Student: The target is a bacterial DUF1272 domain-containing protein, with this sequence: MSPAPIPSATATRWPERSRSMLELRPNCECCDRDLPPASPDARICTFECTFCADCTDEILGGICPNCGGNLVARPIRPAGALLRHPPSSQRVLKTNGCPSEAR

The starting design is a 92-residue minibinder: QNHHHDHFKSEAEQRAVIRVARRVIIAFARKNRRQGGGSAAQRARRKRRMQRELWRLVRREVRRLARRNGISLRAALRQGRMLVRNVFRNYQ

Co-folded model of the target and the binder:
Amino acid sequence: MSPAPIPSATATRWPERSRSMLELRPNCECCDRDLPPASPDARICTFECTFCADCTDEILGGICPNCGGNLVARPIRPAGALLRHPPSSQRVLKTNGCPSEAR
Amino acid sequence: QNHHHDHFKSEAEQRAVIRVARRVIIAFARKNRRQGGGSAAQRARRKRRMQRELWRLVRREVRRLARRNGISLRAALRQGRMLVRNVFRNYQ
Repeated sequence: MSPAPIPSATATRWPERSRSMLELRPNCECCDRDLPPASPDARICTFECTFCADCTDEILGGICPNCGGNLVARPIRPAGALLRHPPSSQRVLKTNGCPSEAR
Repeated sequence: QNHHHDHFKSEAEQRAVIRVARRVIIAFARKNRRQGGGSAAQRARRKRRMQRELWRLVRREVRRLARRNGISLRAALRQGRMLVRNVFRNYQ
């Protein structure tokens, strides 16, 4: 659907439903530590692969082992928004572990 | 003896082993923050020493967890060894 009339003052852009929502994944892919939405310790790459701060700092050196991009603090979704947009329940775990940062 | 215990009984058991092993790995990494320098031979010796020491520590804690929780010792050790090997895959 191209821009709609009612949101047409806003429809010069894609409708809100056509955007990807930031996926809030439940755990560190390296160590399986829980990273609930409010956790300040979650780190993500541009593809939203998710790691805890400890693994990021001590093993990964700030670099996503999946894409090679940087890891940054994950934004905290407010409680009200969590009701409308709940976090992901799918756990991803690198059962072989995470390699040390590349040299 | 029933060798069905060569595997984890559940994903929860596997996750528990990974969590314990990773805690040891993180503590080890903090204690041994990258020490640069040295010849290629010196770096290779350091890598081997670190890998042996880390495996000893991980093995100990993973065995303890497995025994306390009735987790297959063989599966737990295999998991722990895999994690340790992977830590050093890109280590120079």

How does it sit on the target?

Tutor: The structures and binding effects here are computed, not measured, and may be mistaken. The binder's first helix lies along an acidic surface. Its R15 and R19 form salt bridges with target D32, and R19 also reaches target D34. Further along, binder R30 pairs with target D54 and E58, and binder R33 with E58. Binder I18 and I26 supply nonpolar packing, while the third helix follows the target loop from T95 to S100. This design is our first running best.

Student: What does Q14S/I25F/I26D do in round one?

Tutor: Predicted binding is much weaker. In the starting helix, Q14 touches target T95, I25 touches target I59, and I26 rests against target D54, C55, E58 and I59. The variant has no reliable placement. Aspartate beside two target acids is a plausible cause, but the three mutations cannot be separated.

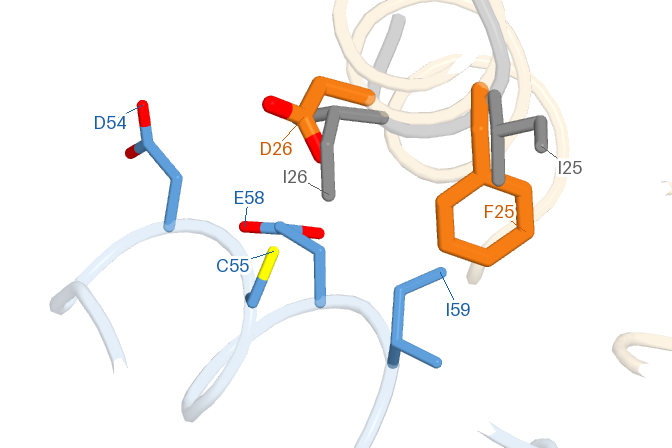
Binder I26D and I25F are overlaid on the earlier pose near target D54, C55, E58 and I59, with old side chains gray, new ones orange and target residues blue. In every panel, a dashed line is a polar contact in that particular model; the description keeps to bonds found in a majority of the models.

Student: And Q14E by itself?

Tutor: Predicted affinity is lower. Glutamate lies against target T95 just as glutamine does, so the contacts don't explain the loss. An added negative charge may be unwelcome near this acidic site.

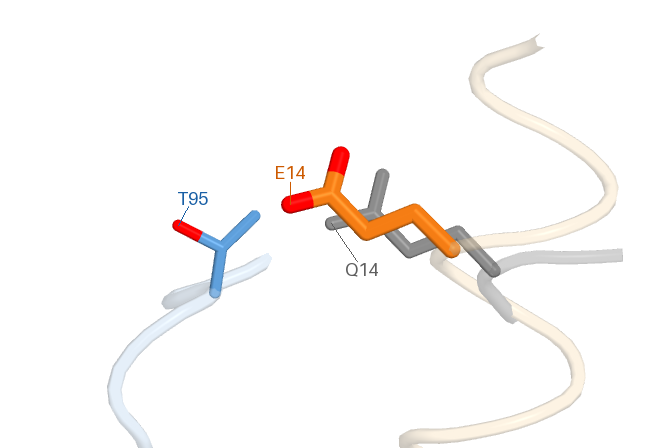
Binder Q14E is shown beside target T95.

Student: How does R15M/I18V/Q92R fare?

Tutor: It is predicted to be strongly deleterious. Originally, binder R15 pairs with target D32, I18 nestles against target C31, L93 and T95, and the terminal Q92 touches target R103. The variant cannot be placed with confidence. Losing a salt bridge while shrinking a nearby nonpolar side chain could loosen this end of the helix.

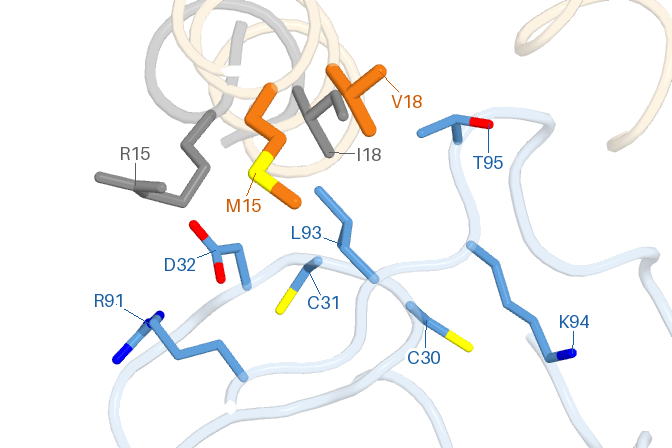
Binder I18V and R15M appear with target C31, D32, R91, L93 and T95.

Student: What about R33K, in the binder loop after the first helix?

Tutor: That mutation is predicted to be neutral. Lysine keeps the salt bridge to target E58, suggesting that either positive side chain serves here. The running best retains arginine.

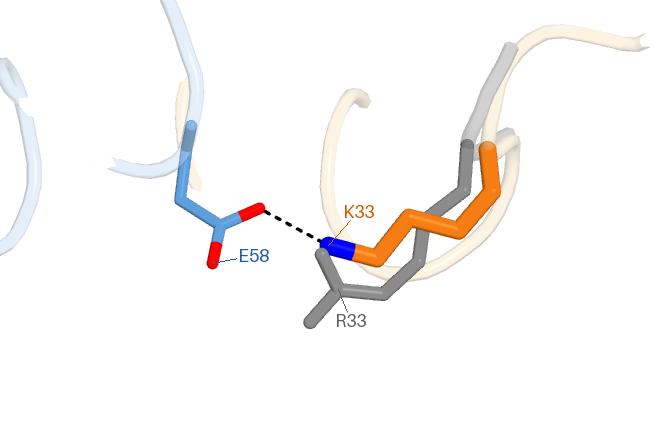
Binder R33K is shown with target E58.

Student: Round five combines R15L/R30Q/N86F. What follows?

Tutor: Predicted affinity is far lower. The mutations remove the charges that pair with target D32, D54 and E58, along with the third-helix amide that hydrogen-bonds to the backbone of target N96 and G97. No dependable pose emerges, and with three patches disturbed together, none can be singled out.

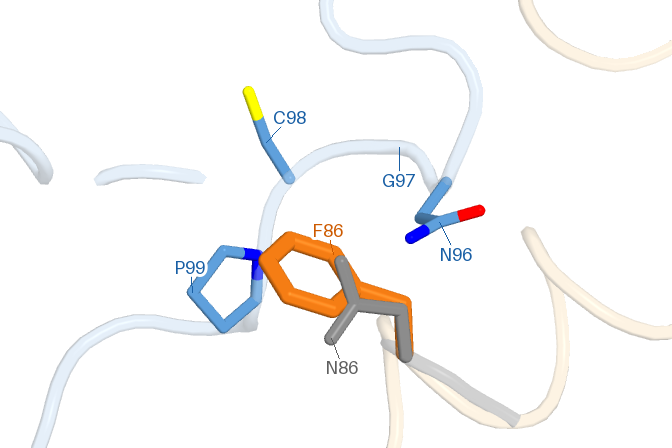
Binder N86F is overlaid on the earlier pose beside target N96, G97, C98 and P99.

Student: What happens with I26R/R34S/L83F?

Tutor: Much weaker binding is predicted. Before the change, binder I26 sits against the target helix around C55, L83 touches target G97, and R34 has no steady partner. The new arrangement is uncertain. Arginine might seem suited to the acids near position 26, but it may fit poorly where a compact isoleucine sits. The accompanying mutations leave that unproven.

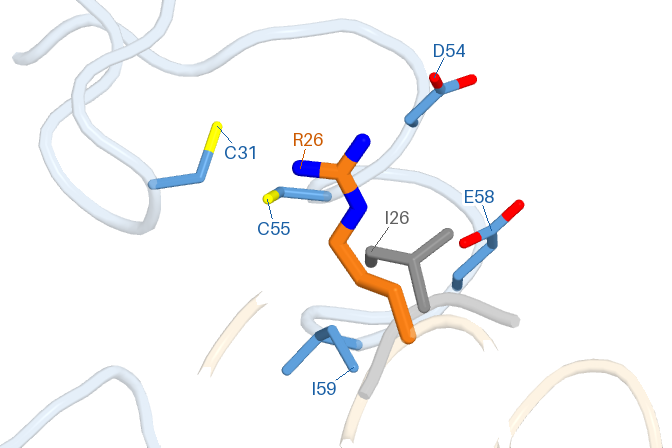
Binder I26R is drawn among target C31, D54, C55, E58 and I59.

Student: And the single mutation R19N?

Tutor: Predicted binding is far weaker. This first-helix arginine makes salt bridges with target D32 and D34 and a hydrogen bond to the D32 backbone. Asparagine is shorter and uncharged, and the variant finds no convincing pose. Those interactions seem to outweigh any repulsion from nearby target R91.

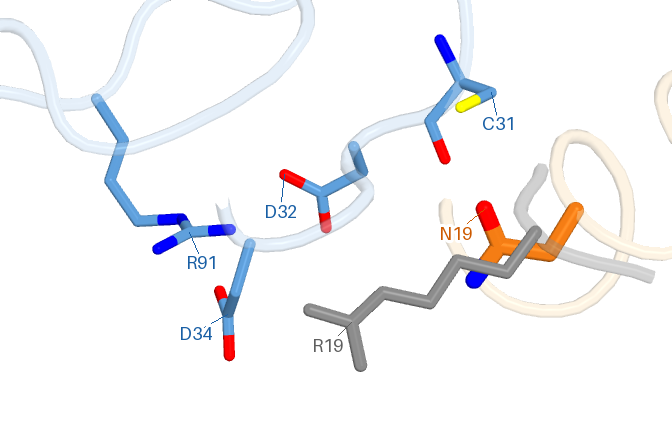
Binder R19N appears near target C31, D32, D34 and R91.

Student: What does R19E give?

Tutor: It too is predicted to be strongly deleterious. Glutamate could in principle attract target R91, but it would face the two aspartates that arginine pairs with, and the placement is again unreliable. Since a neutral replacement also does badly, losing arginine's reach and charge may be explanation enough.

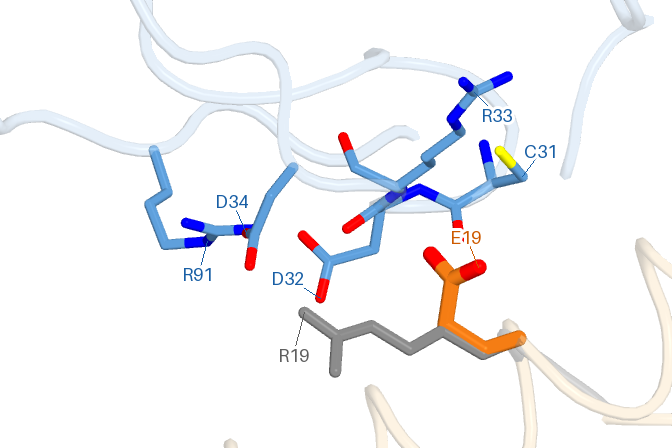
Binder R19E is overlaid on the earlier pose near target D32, D34 and R91.

Student: How about I26W?

Tutor: Predicted affinity is much lower. Isoleucine fits against target D54, C55, E58 and I59, whereas the tryptophan variant has no well-defined pose. This mutation stands alone, so being hydrophobic is evidently not sufficient here. The large ring probably crowds the two helices.

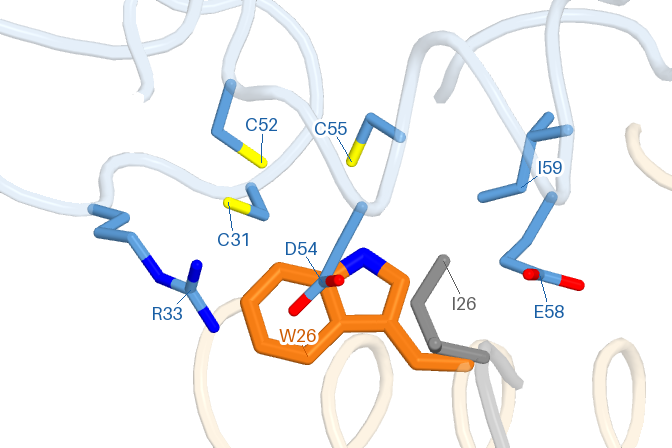
Binder I26W is shown with target residues including D54, C55, E58 and I59.

Student: Round ten is I18Y/Q79D/N86S. What is the result?

Tutor: The combination is predicted to be highly deleterious. In the running best, I18 lies against target C31, L93 and T95, while Q79 and N86 hydrogen-bond to the target loop's backbone. The variant's contacts cannot be trusted. Tyrosine may be too bulky, and the shorter polar side chains may not reach the loop, but their shares are unknown.

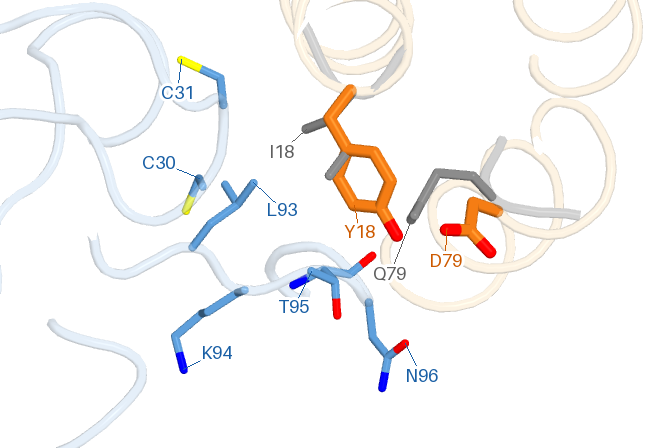
Binder I18Y and Q79D are overlaid on the earlier pose near target C31, L93, T95 and N96.

Student: What does I18V do alone?

Tutor: Predicted binding is weaker. Valine is one carbon smaller than the isoleucine that meets target C31, L93 and T95, and the pose becomes uncertain, perhaps because that space is underfilled. The loss is smaller than with R15M/I18V/Q92R, so the other mutations in that round probably add harm.

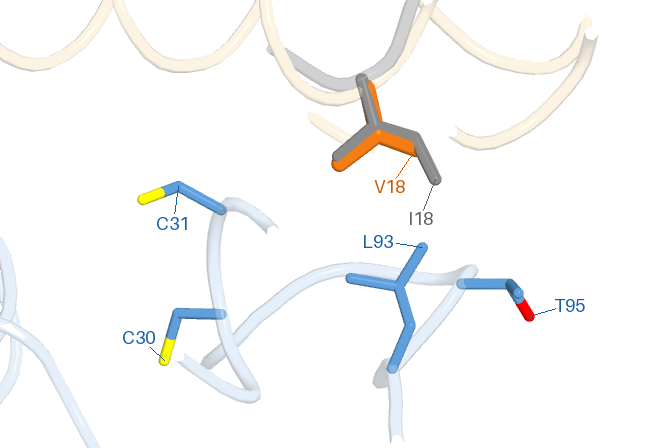
Binder I18V is drawn beside target C30, C31, L93 and T95.

Student: And R30A?

Tutor: This lowers predicted affinity. Arginine, late in the first helix, forms salt bridges with target D54 and E58, while alanine only grazes E58. Losing both charge pairing and packing likely accounts for the drop.

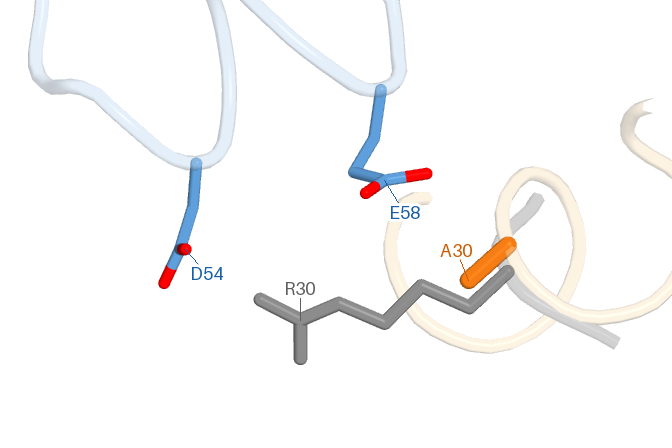
Binder R30A appears opposite target D54 and E58.

Student: What about L83I, in the third helix?

Tutor: Predicted affinity is essentially unchanged. The side chain's contact moves from target G97 to N96, and binder Q79 gains a hydrogen bond to N96. The loop seems to accept either isomer, and the starting design remains the running best.

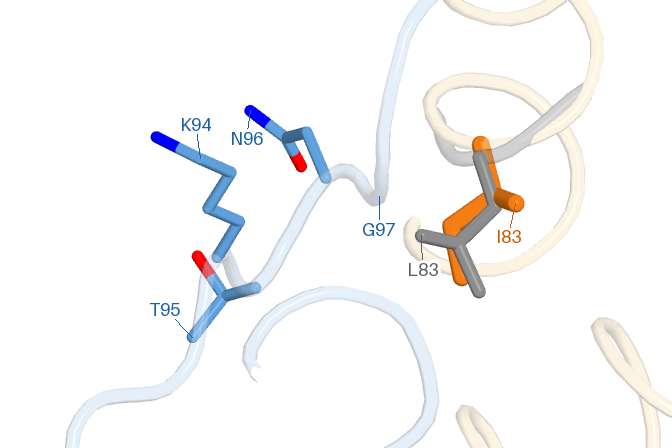
Binder L83I is shown along target K94, T95, N96 and G97.

Student: What about V87L, on the same helix?

Tutor: Predicted binding is stronger. Valine's backbone hydrogen-bonds to the backbone of target S100. Leucine preserves that bond and adds packing against target I59 and S100, so its extra reach probably supplies the gain. V87L is carried into the running best.

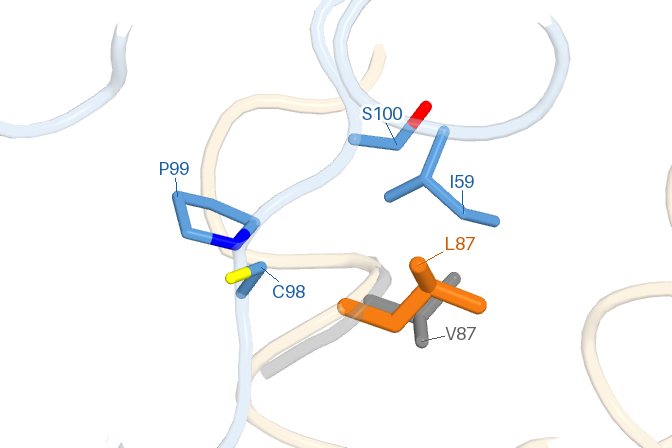
Binder V87L is drawn with target I59, C98, P99 and S100.

Student: On that background, how does R22M/A27P/M82Q fare?

Tutor: Predicted affinity is much higher, and all three mutations join the running best. Binder R22 lies against target C31 and C55, and methionine instead meets target C30 and C31. An uncharged, flexible side chain may suit this cysteine-rich patch better. Binder Q82 touches target N96 as M82 does, and position 27 has no steady contact before or after, though proline could bend the first helix. Elsewhere, binder R89 gains contact with target P99, and I26 loses contact with target I59. No variant isolates these mutations, so the credit belongs to the set.

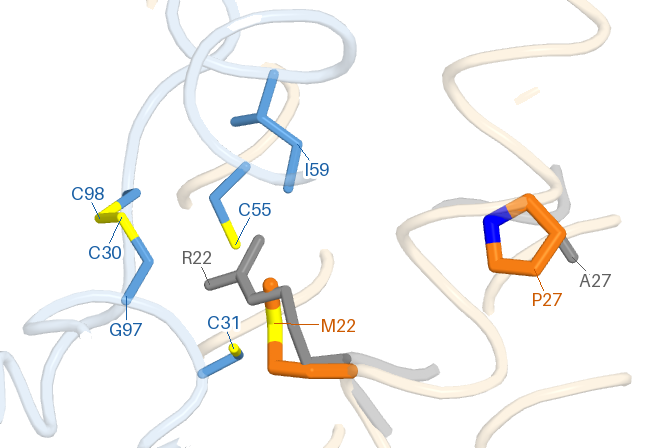
Binder R22M and A27P appear with target residues including C30, C31, C55 and I59.

Student: What comes of I26F/R30G/R89S?

Tutor: Against the new running best, predicted binding is much weaker. There, I26 meets target D54, C55 and E58, R30 leans on target E58, and R89 on target P99. The variant has no trustworthy pose. Phenylalanine may crowd position 26, as suspected for tryptophan, while glycine could loosen the helix and serine could give up the proline contact.

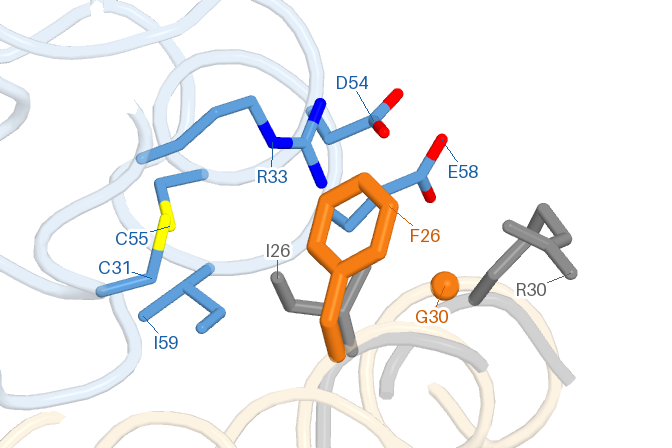
Binder I26F and R30G are overlaid on the earlier pose near target D54, C55, E58 and I59.

Student: And Q14I/R15N/R30K?

Tutor: That set is predicted to be strongly deleterious. In the running best, Q14 touches target T95, R15 engages target D32 and L93, and R30 touches target E58. Where the replacements sit is unresolved. Every variant lacking R15 fares badly, which points to its salt bridge, although each carries other mutations too.

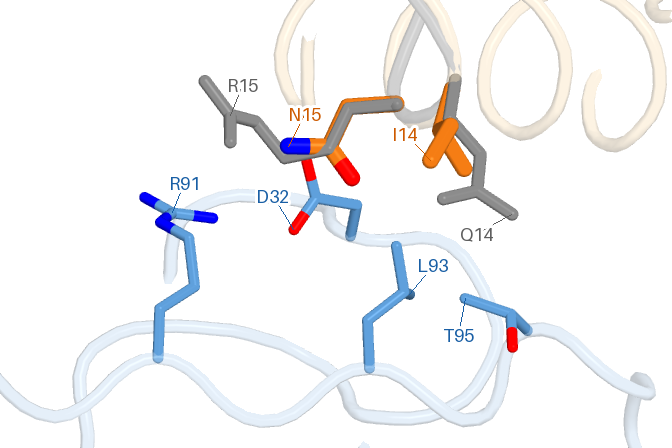
Binder R15N and Q14I are overlaid on the earlier pose beside target D32, R91, L93 and T95.

Student: Which design is best overall?

Tutor: It is the starting design plus R22M/A27P/M82Q/V87L, with much higher predicted affinity and a confidently modelled interface. Its sequence is: QNHHHDHFKSEAEQRAVIRVAMRVIIPFARKNRRQGGGSAAQRARRKRRMQRELWRLVRREVRRLARRNGISLRAALRQGRQLVRNLFRNYQ

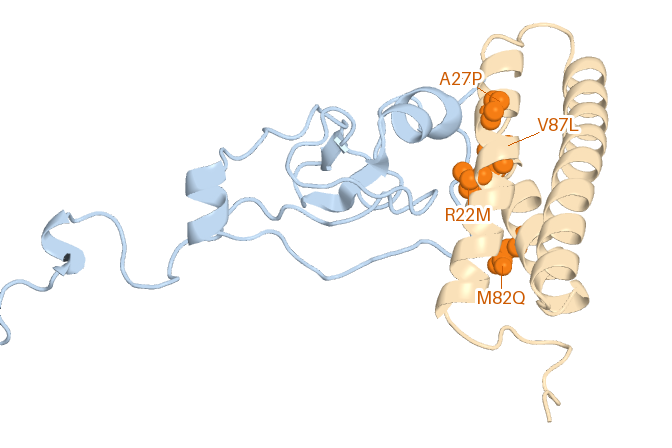
The final complex shows the target in pale blue and the binder in pale orange, with side chains that differ from the start as orange spheres.

Student: So what does this target want from a binder?

Tutor: The predictions favor positive side chains facing its acids, with closely fitted nonpolar ones between them. Binder R19, facing target D32 and D34, has the clearest support, and R15 probably helps. Near target E58, binder position 33 accepts arginine or lysine. Arginine beats alanine at 30 in the starting design, though in the final one it only packs against E58.

For packing, they favor isoleucine at binder positions 18 and 26, and leucine at 87 to reach target I59. Methionine at 22, against the target cysteines, is favored in company with P27 and Q82. Binder Q79 and N86 offer amides to the target loop's backbone, though neither is tested alone, and position 83 takes leucine or isoleucine.

The predictions argue against acids at binder positions 14 and 19, shortening I18, and putting a large ring or, less certainly, a charge at 26.